Reading the interface between a minibinder and a TetR/AcrR regulator

The target is a TetR/AcrR family transcriptional regulator from Spirochaetota, and the sequence used here may cover just one domain. The site is a mostly helical surface with a loop along one side, and a 66-residue minibinder lays its first helix across it.

Target sequence: MKEQLILSMLTLASEQGLGNVSLSRLASENGISKATIFHHFAGRADLIEEMFAYCHRLAIKRMGTIDLEGSAEEVLLRALAHWSELYETEPLYSFYRIVEQESWTDEHARTIKQTLDEMLIAQSSVLIEHLDERRKMRIDDLELAIETFSATIARHLVRTLLTDEDIRYQAERFIRRFCNHYVPT

Starting binder sequence: GELERKRRKLTRLTSSHIYYLGMSIQVIEHDAKEKGENDPAALQRKIDRFVAEQNAKLLKKLEAVL

Computed backbone of the complex, before any changes:
Amino acid sequence: MKEQLILSMLTLASEQGLGNVSLSRLASENGISKATIFHHFAGRADLIEEMFAYCHRLAIKRMGTIDLEGSAEEVLLRALAHWSELYETEPLYSFYRIVEQESWTDEHARTIKQTLDEMLIAQSSVLIEHLDERRKMRIDDLELAIETFSATIARHLVRTLLTDEDIRYQAERFIRRFCNHYVPT
Amino acid sequence: GELERKRRKLTRLTSSHIYYLGMSIQVIEHDAKEKGENDPAALQRKIDRFVAEQNAKLLKKLEAVL
């Protein structure tokens, strides 16, 4: 029941705005009473806090592996697919839409947004350093390359939350150009 | 307040650390495979040393927050 209510809140709030989904609305959508919700949560604020904790733990659990075989382009395209899957798969898709909505006014949402940015920087650093060290890329300024790559991908992933269009080809085109710029001699 | 600000920073640092370790371990495993290294115990010891080293660095960052 607890997980069912969290998942229902994620769906409703991502579509309608977190502030526009009451416990009465949540109860109605699930065919239960408000009293049943209070059996599981101390109140609306408790439900939202548990929702944030649930999704944060799920994101960490869903971190998988990336096949490092092949060219720099093949590796970075697989990384893009991996990060895109994290952002595009429910319930995290709905959660990250709520995070974008709430990050200007809610410190927990802002912390999650900052953590996602740091995740991309950290993983991009490891991947790009590896590709350069193995001579799959030739990079004079590693910090600039990592910053360019991670910022571009971060922007793309946020854009996927804001549109129904399939825009993955734009990030793929960037990766091909990025790898071509850093082609080894 | 101050307690909440510290809690948020701790969450950010530990989450970033987990993501960094996960990708770094994949690179270590890949490099061992490319080098033809077939000793699982030696690979695990290398990973354990790397993790211990990174956890020590995280501990210093957490101490600075607390």

The middle of the site includes the target's hydrophobic M63, M119, V126 and L127, along with polar Q123 and the loop from G64 to E69. Target E107 and E118 lie toward one end, and H130 and R134 toward the other. Each step alters the binder's first helix and is compared with the best design so far, initially the starting sequence. All structures are predicted, and the outcomes are computed from their interfaces rather than measured.

1. What does Q to R at position 26 do? Result: the variant underperforms the starting design in silico by a wide margin. Binder Q26 hydrogen bonds to the backbone of target G64 and I66 and rests against T65. With arginine, the model finds no reliable placement for the binder. A glutamine amide can both donate and accept hydrogen bonds, whereas the longer arginine side chain only donates, so it may be a poor match for this loop.

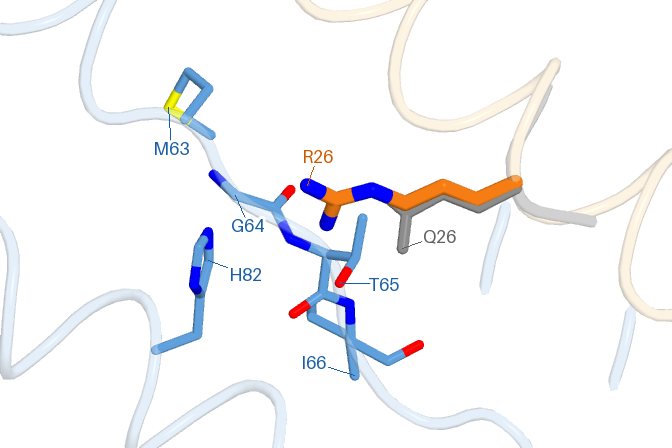
Q to R at position 26, laid onto the earlier pose, with the old side chain in gray, the new one in orange and target residues including G64, T65 and I66 in blue. Here and below, any dashes link polar atoms that lie close in one sampled model; only those that persist from model to model count as bonds in the text.

2. How does the binder fare with V to F at position 27 and D to T at position 31? Result: the pair is predicted to be severely damaging. Binder V27 sits against target V126 and H130, while binder D31 only grazes target H130 and R134. The variant yields no dependable complex. A phenyl ring may be too large for the space valine fills, but the two substitutions cannot be judged separately.

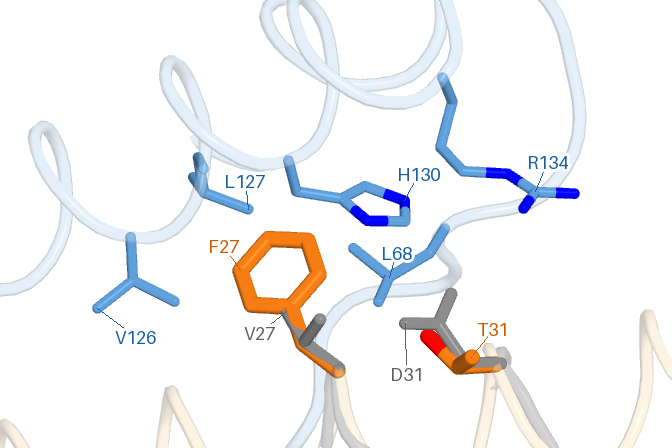
V to F at position 27 and D to T at position 31, overlaid on the earlier pose near target V126, H130 and R134.

3. What follows from H to V at position 30? Result: by the model, this design is far less likely to bind. Binder H30 lies against L68 and E69 of the target loop, and with valine the binding arrangement becomes uncertain. A short, branched side chain plausibly cannot cover the surface that the histidine ring reaches.

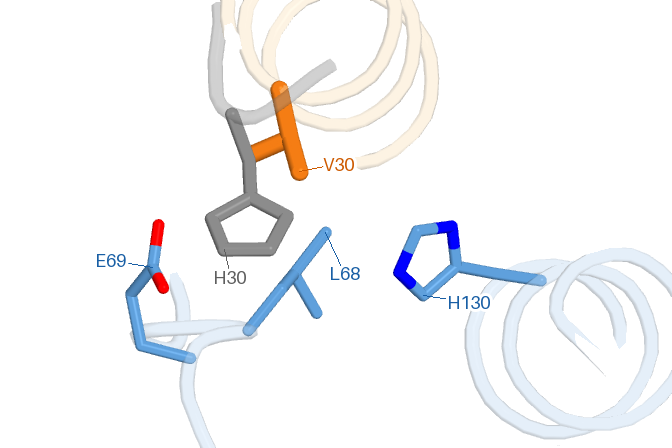
H to V at position 30, beside target L68, E69 and H130.

4. And H to L at position 30? Result: this too underperforms badly in silico. Leucine reaches farther than valine and might seem a natural partner for target L68, yet no convincing interface replaces the one histidine supports. Taken together, the two steps suggest that hydrophobicity alone is insufficient here, and that histidine's flat shape or polar nitrogens matter.

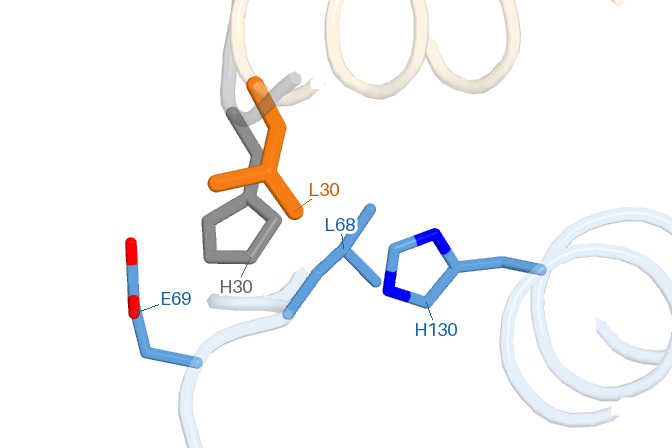
H to L at position 30, with target L68, E69 and H130.

5. What is the effect of E to W at position 34? Result: the model rates binding as much less likely. Binder E34 has mixed surroundings, forming a salt bridge with target R134 while lying near the negative charge of target E69. Tryptophan would remove that repulsion, but it also gives up the salt bridge and adds a bulky ring. The variant has no trustworthy pose, so lost attraction and crowding both remain possible causes.

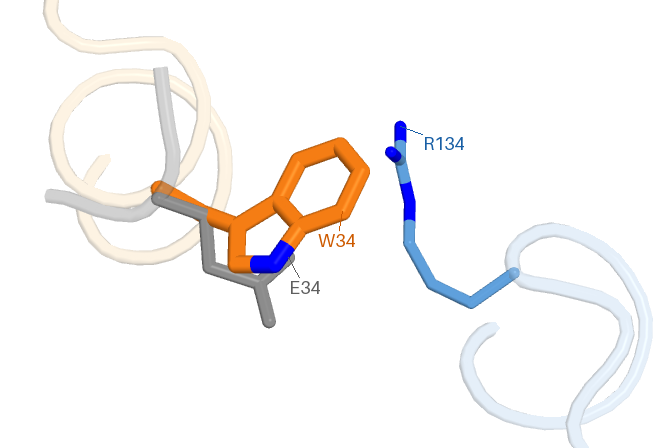
E to W at position 34, next to target R134.

6. What happens with Y to R at position 19 plus Q to F at position 26? Result: heavy damage is predicted. Binder Y19 contacts target M63, M119 and Q123, and binder Q26 holds the target's loop backbone. Arginine would bring a charge between methionines, and phenylalanine cannot make glutamine's hydrogen bonds. Either could explain why the model no longer settles on a complex.

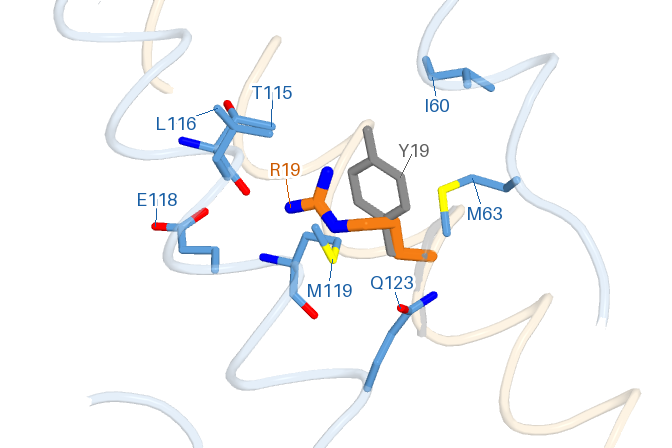
Y to R at position 19, superimposed on the earlier pose among target M63, M119 and Q123.

7. How about D to M at position 31 with E to V at position 34? Result: the combination strongly underperforms in silico. Both binder acids become hydrophobic in the region facing target H130 and R134, and the binder's placement is left unresolved. Since binder D31 makes little contact, losing the salt bridge from position 34 to target R134 is a reasonable suspect, although this step does not isolate it.

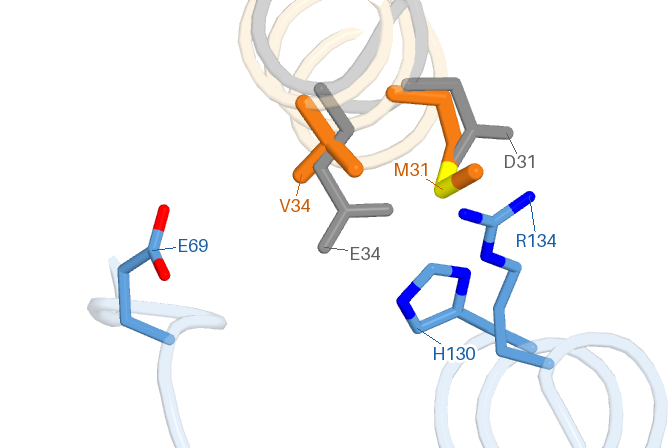
D to M at position 31 and E to V at position 34, laid onto the earlier pose with target E69, H130 and R134.

8. Where do V to H at position 27 and D to N at position 31 lead? Result: the variant is far less likely to bind, by the model, and the starting sequence remains the best design so far. Histidine puts a larger, polar ring where valine meets target V126 and H130, while asparagine removes a charge near target R134. No reliable structure emerges to show which matters more.

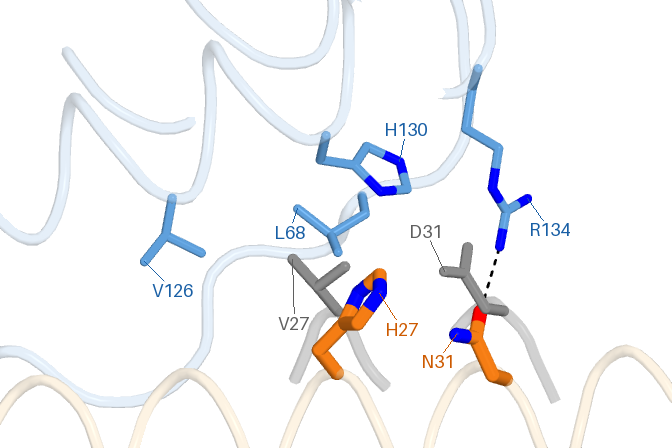
V to H at position 27 and D to N at position 31, near target V126, H130 and R134.

9. What comes of G to N at position 22 and D to E at position 31? Result: the pair outperforms the starting design in silico by a large margin, and both substitutions are carried forward. Binder G22 has no consistent target contact, whereas N22 leans on target M63 and hydrogen bonds to Q123. Binder E31, one carbon longer than aspartate, lies against target H130 and hydrogen bonds to it, though it also approaches the negative charge of target E133. Elsewhere, binder R12 loses its packing with target E118, binder Y19 loses its packing with target Q123, and binder E34 is no longer close to target E69. Both new side chains seem to bridge gaps to polar partners, but neither can take the credit alone.

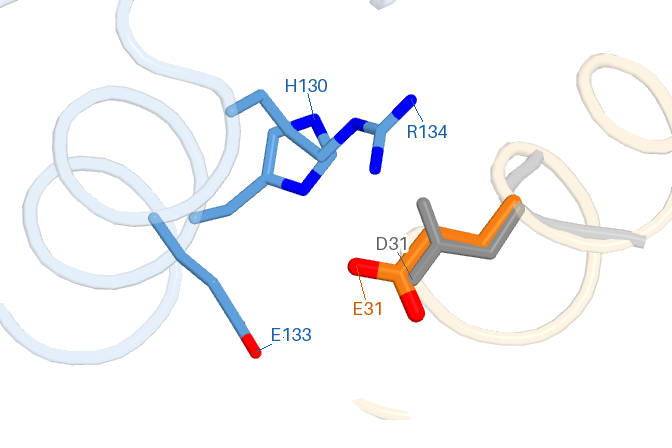
D to E at position 31, with target H130, E133 and R134.

10. What does V to H at position 27 do by itself? Result: it is predicted to be highly damaging relative to the best design so far. The valine contact beside target H130 gives way to a complex the model cannot place with any certainty. This time the effect belongs to position 27 alone. A need for a compact, nonpolar side chain would fit this step as well as steps 2 and 8.

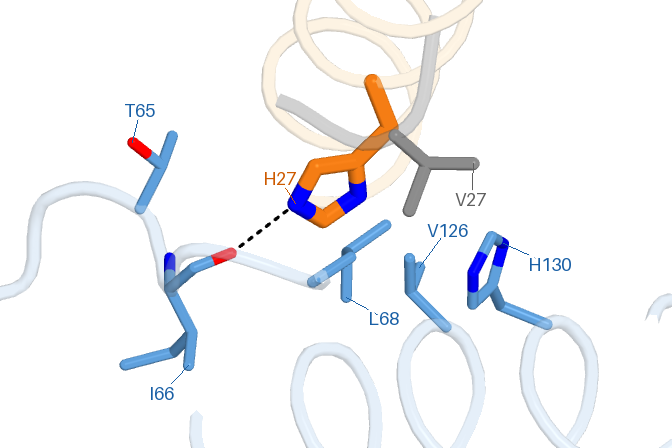
V to H at position 27, among target L68, V126 and H130.

11. How does S to V at position 16 compare? Result: the substitution is predicted to be advantageous and joins the best design so far. Binder S16 only brushes target E118 and A122, while valine nestles against target T115 and E118. Other packing appears too: binder R8 with target H108, binder R12 with target T115, and binder I18 with target M63. The hydrogen bond from binder Q26 to target G64 drops out of this prediction. Even polar residues offer carbon surfaces, and valine probably fills the space beside them better than serine does.

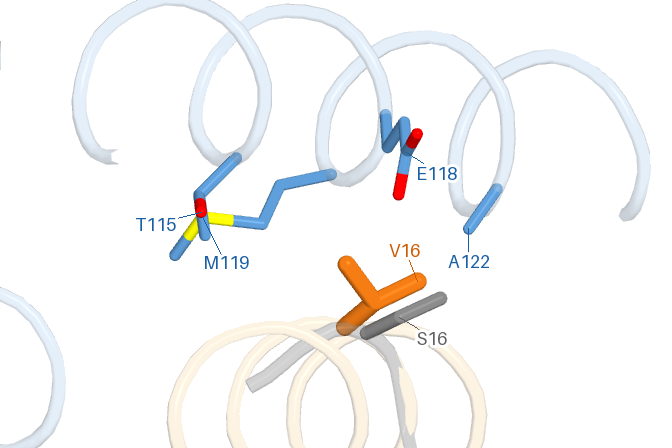
S to V at position 16, facing target T115, E118, M119 and A122.

12. What about Y to A at position 19? Result: the model finds the variant more likely to bind, so alanine is kept. Despite its size, binder A19 touches target M63, M119 and Q123, just as tyrosine does in the preceding design, and the backbone hydrogen bond to Q123 persists. Binder R8 loses its contact with target T111. These contacts do not explain the gain. One possibility is that a small, helix-favoring residue lets the binder sit more comfortably against the methionines.

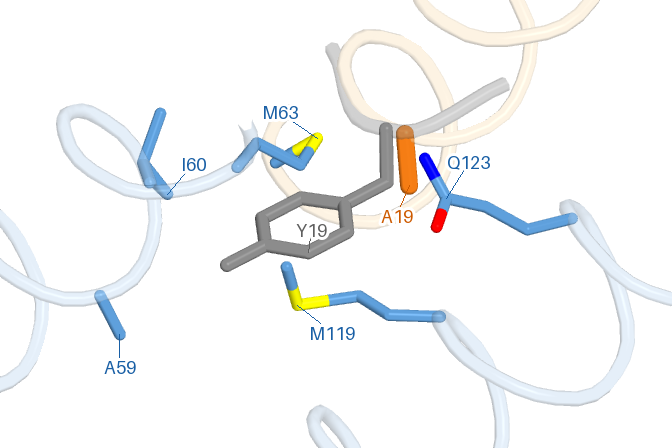
Y to A at position 19, surrounded by target I60, M63, M119 and Q123.

13. How do V to L at position 16 and Q to D at position 26 perform together? Result: they underperform the best design so far in silico and are not kept. Leucine touches target E118 as valine does. Aspartate retains the contact with target T65 and the hydrogen bond to the I66 backbone, but lacks the bond to G64, which glutamine is making again at this stage. Binder V27 gains contact with target L68, while binder E4 comes near the like charge of target E49. Binder E31 also loses its packing with target R134, and binder E34 its salt bridge with target K136. Aspartate may span the loop less well, although leucine could share responsibility.

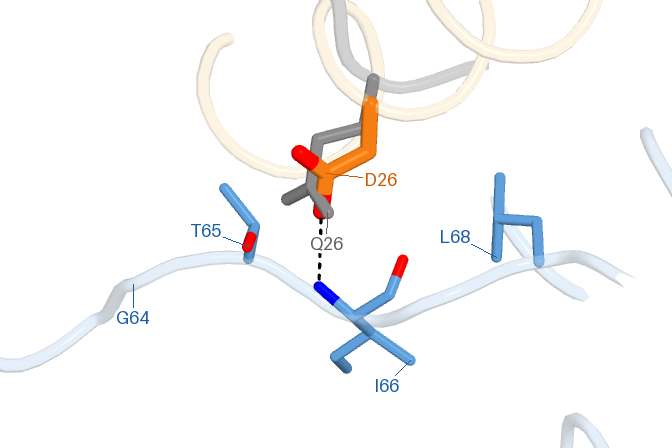
Q to D at position 26, alongside target G64, T65, I66 and L68.

14. What does E to D at position 34 bring? Result: it is predicted to be tolerated, with about the same standing, and glutamate stays. Binder E34 forms salt bridges with target R134 and K136. Aspartate keeps only the one to R134 and sits near target E69. Binder H30 also loses a hydrogen bond to the target L68 backbone, and binder E31 its packing with target R134. Set beside steps 5 and 7, this suggests that an acid paired with target R134 matters more than its exact length.

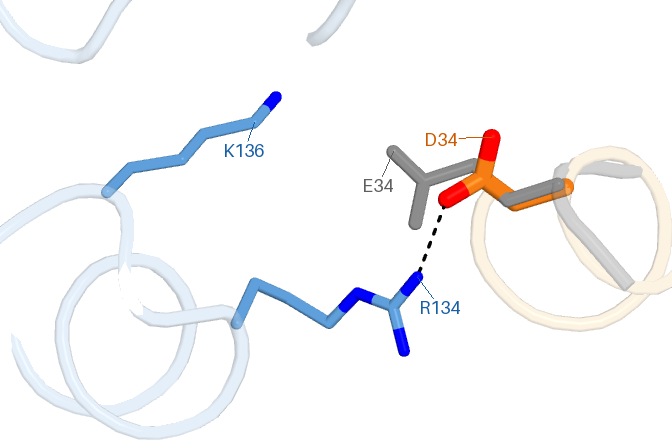
E to D at position 34, near target R134 and K136.

15. What if M to K at position 23 accompanies E to D at position 34? Result: binding becomes far less likely, by the model. Binder M23 lies against target Q123, V126 and L127, and the variant has no credible bound arrangement. Because the substitution at position 34 is tolerated alone, lysine is the likely cause. It resembles methionine in length, but burying its charged tip in a largely hydrophobic patch is expected to be costly.

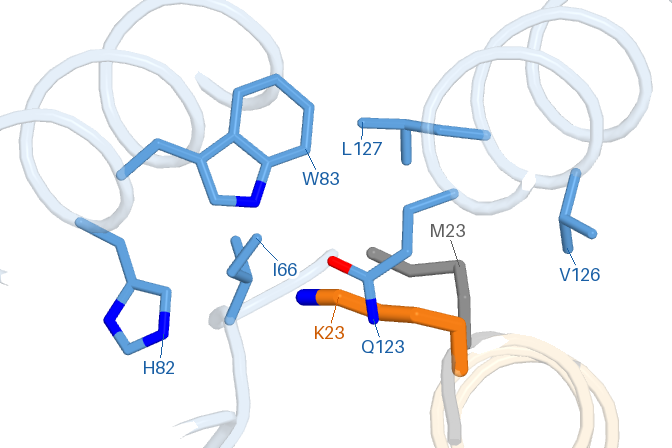
M to K at position 23, overlaid on the earlier pose among target I66, Q123, V126 and L127.

16. How does K to W at position 35 turn out? Result: the variant performs about the same in silico, and lysine is retained. Both side chains only skim target R134, and the salt bridge from binder E34 to target K136 is lost without an evident penalty. Position 35 appears to lie at the rim of the interface, where a large ring finds little to hold.

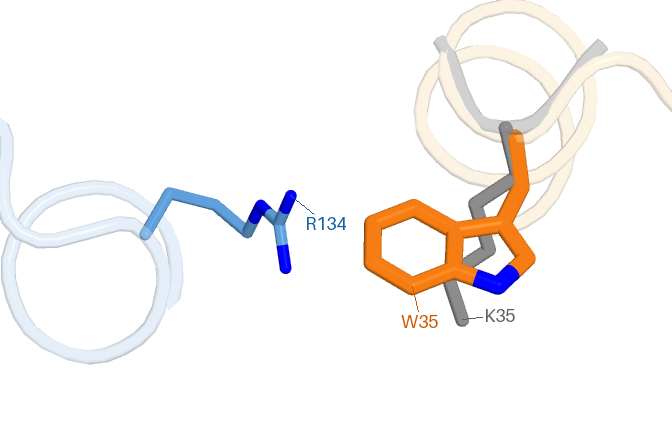
K to W at position 35, beside target R134.

The best design overall is the one from step 12. It combines S to V at position 16, Y to A at position 19, G to N at position 22 and D to E at position 31. It far outperforms the starting design in silico, and its interface is predicted with confidence.

Final binder sequence: GELERKRRKLTRLTSVHIAYLNMSIQVIEHEAKEKGENDPAALQRKIDRFVAEQNAKLLKKLEAVL

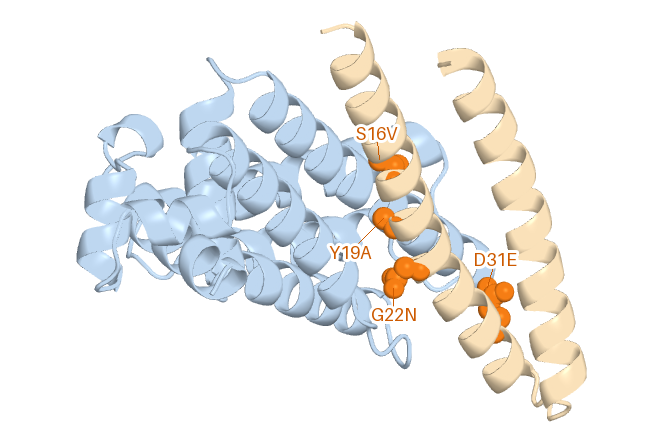
The whole final complex, with the target in pale blue, the binder in pale orange and the side chains that differ from the start as orange spheres.

For this target, the predictions favor a helix with a closely fitting nonpolar middle. On the binder, that means valine at 16 against target E118, alanine at 19 against target M63 and M119, methionine at 23 against target V126 and L127, and compact valine at 27 beside target H130. Binder I18 and Y20 add contacts with target I60 and V126, respectively, though neither is varied here.

Around that middle, the model prefers polar side chains that reach their partners: glutamine at 26 and histidine at 30 for the target loop, and asparagine at 22 with glutamate at 31, supported only as a pair, for target Q123 and H130. An acid at binder position 34 meets target R134. At the other end, binder R5 and R12 form salt bridges with target E107 and E118, and binder S15 hydrogen bonds to target H56, all untested by substitution.

The predictions argue against lysine at binder position 23, bulky rings at 27, arginine at 26, valine or leucine at 30, and a hydrophobic replacement for the acid at 34. Extra bulk at 35 brings no predicted benefit.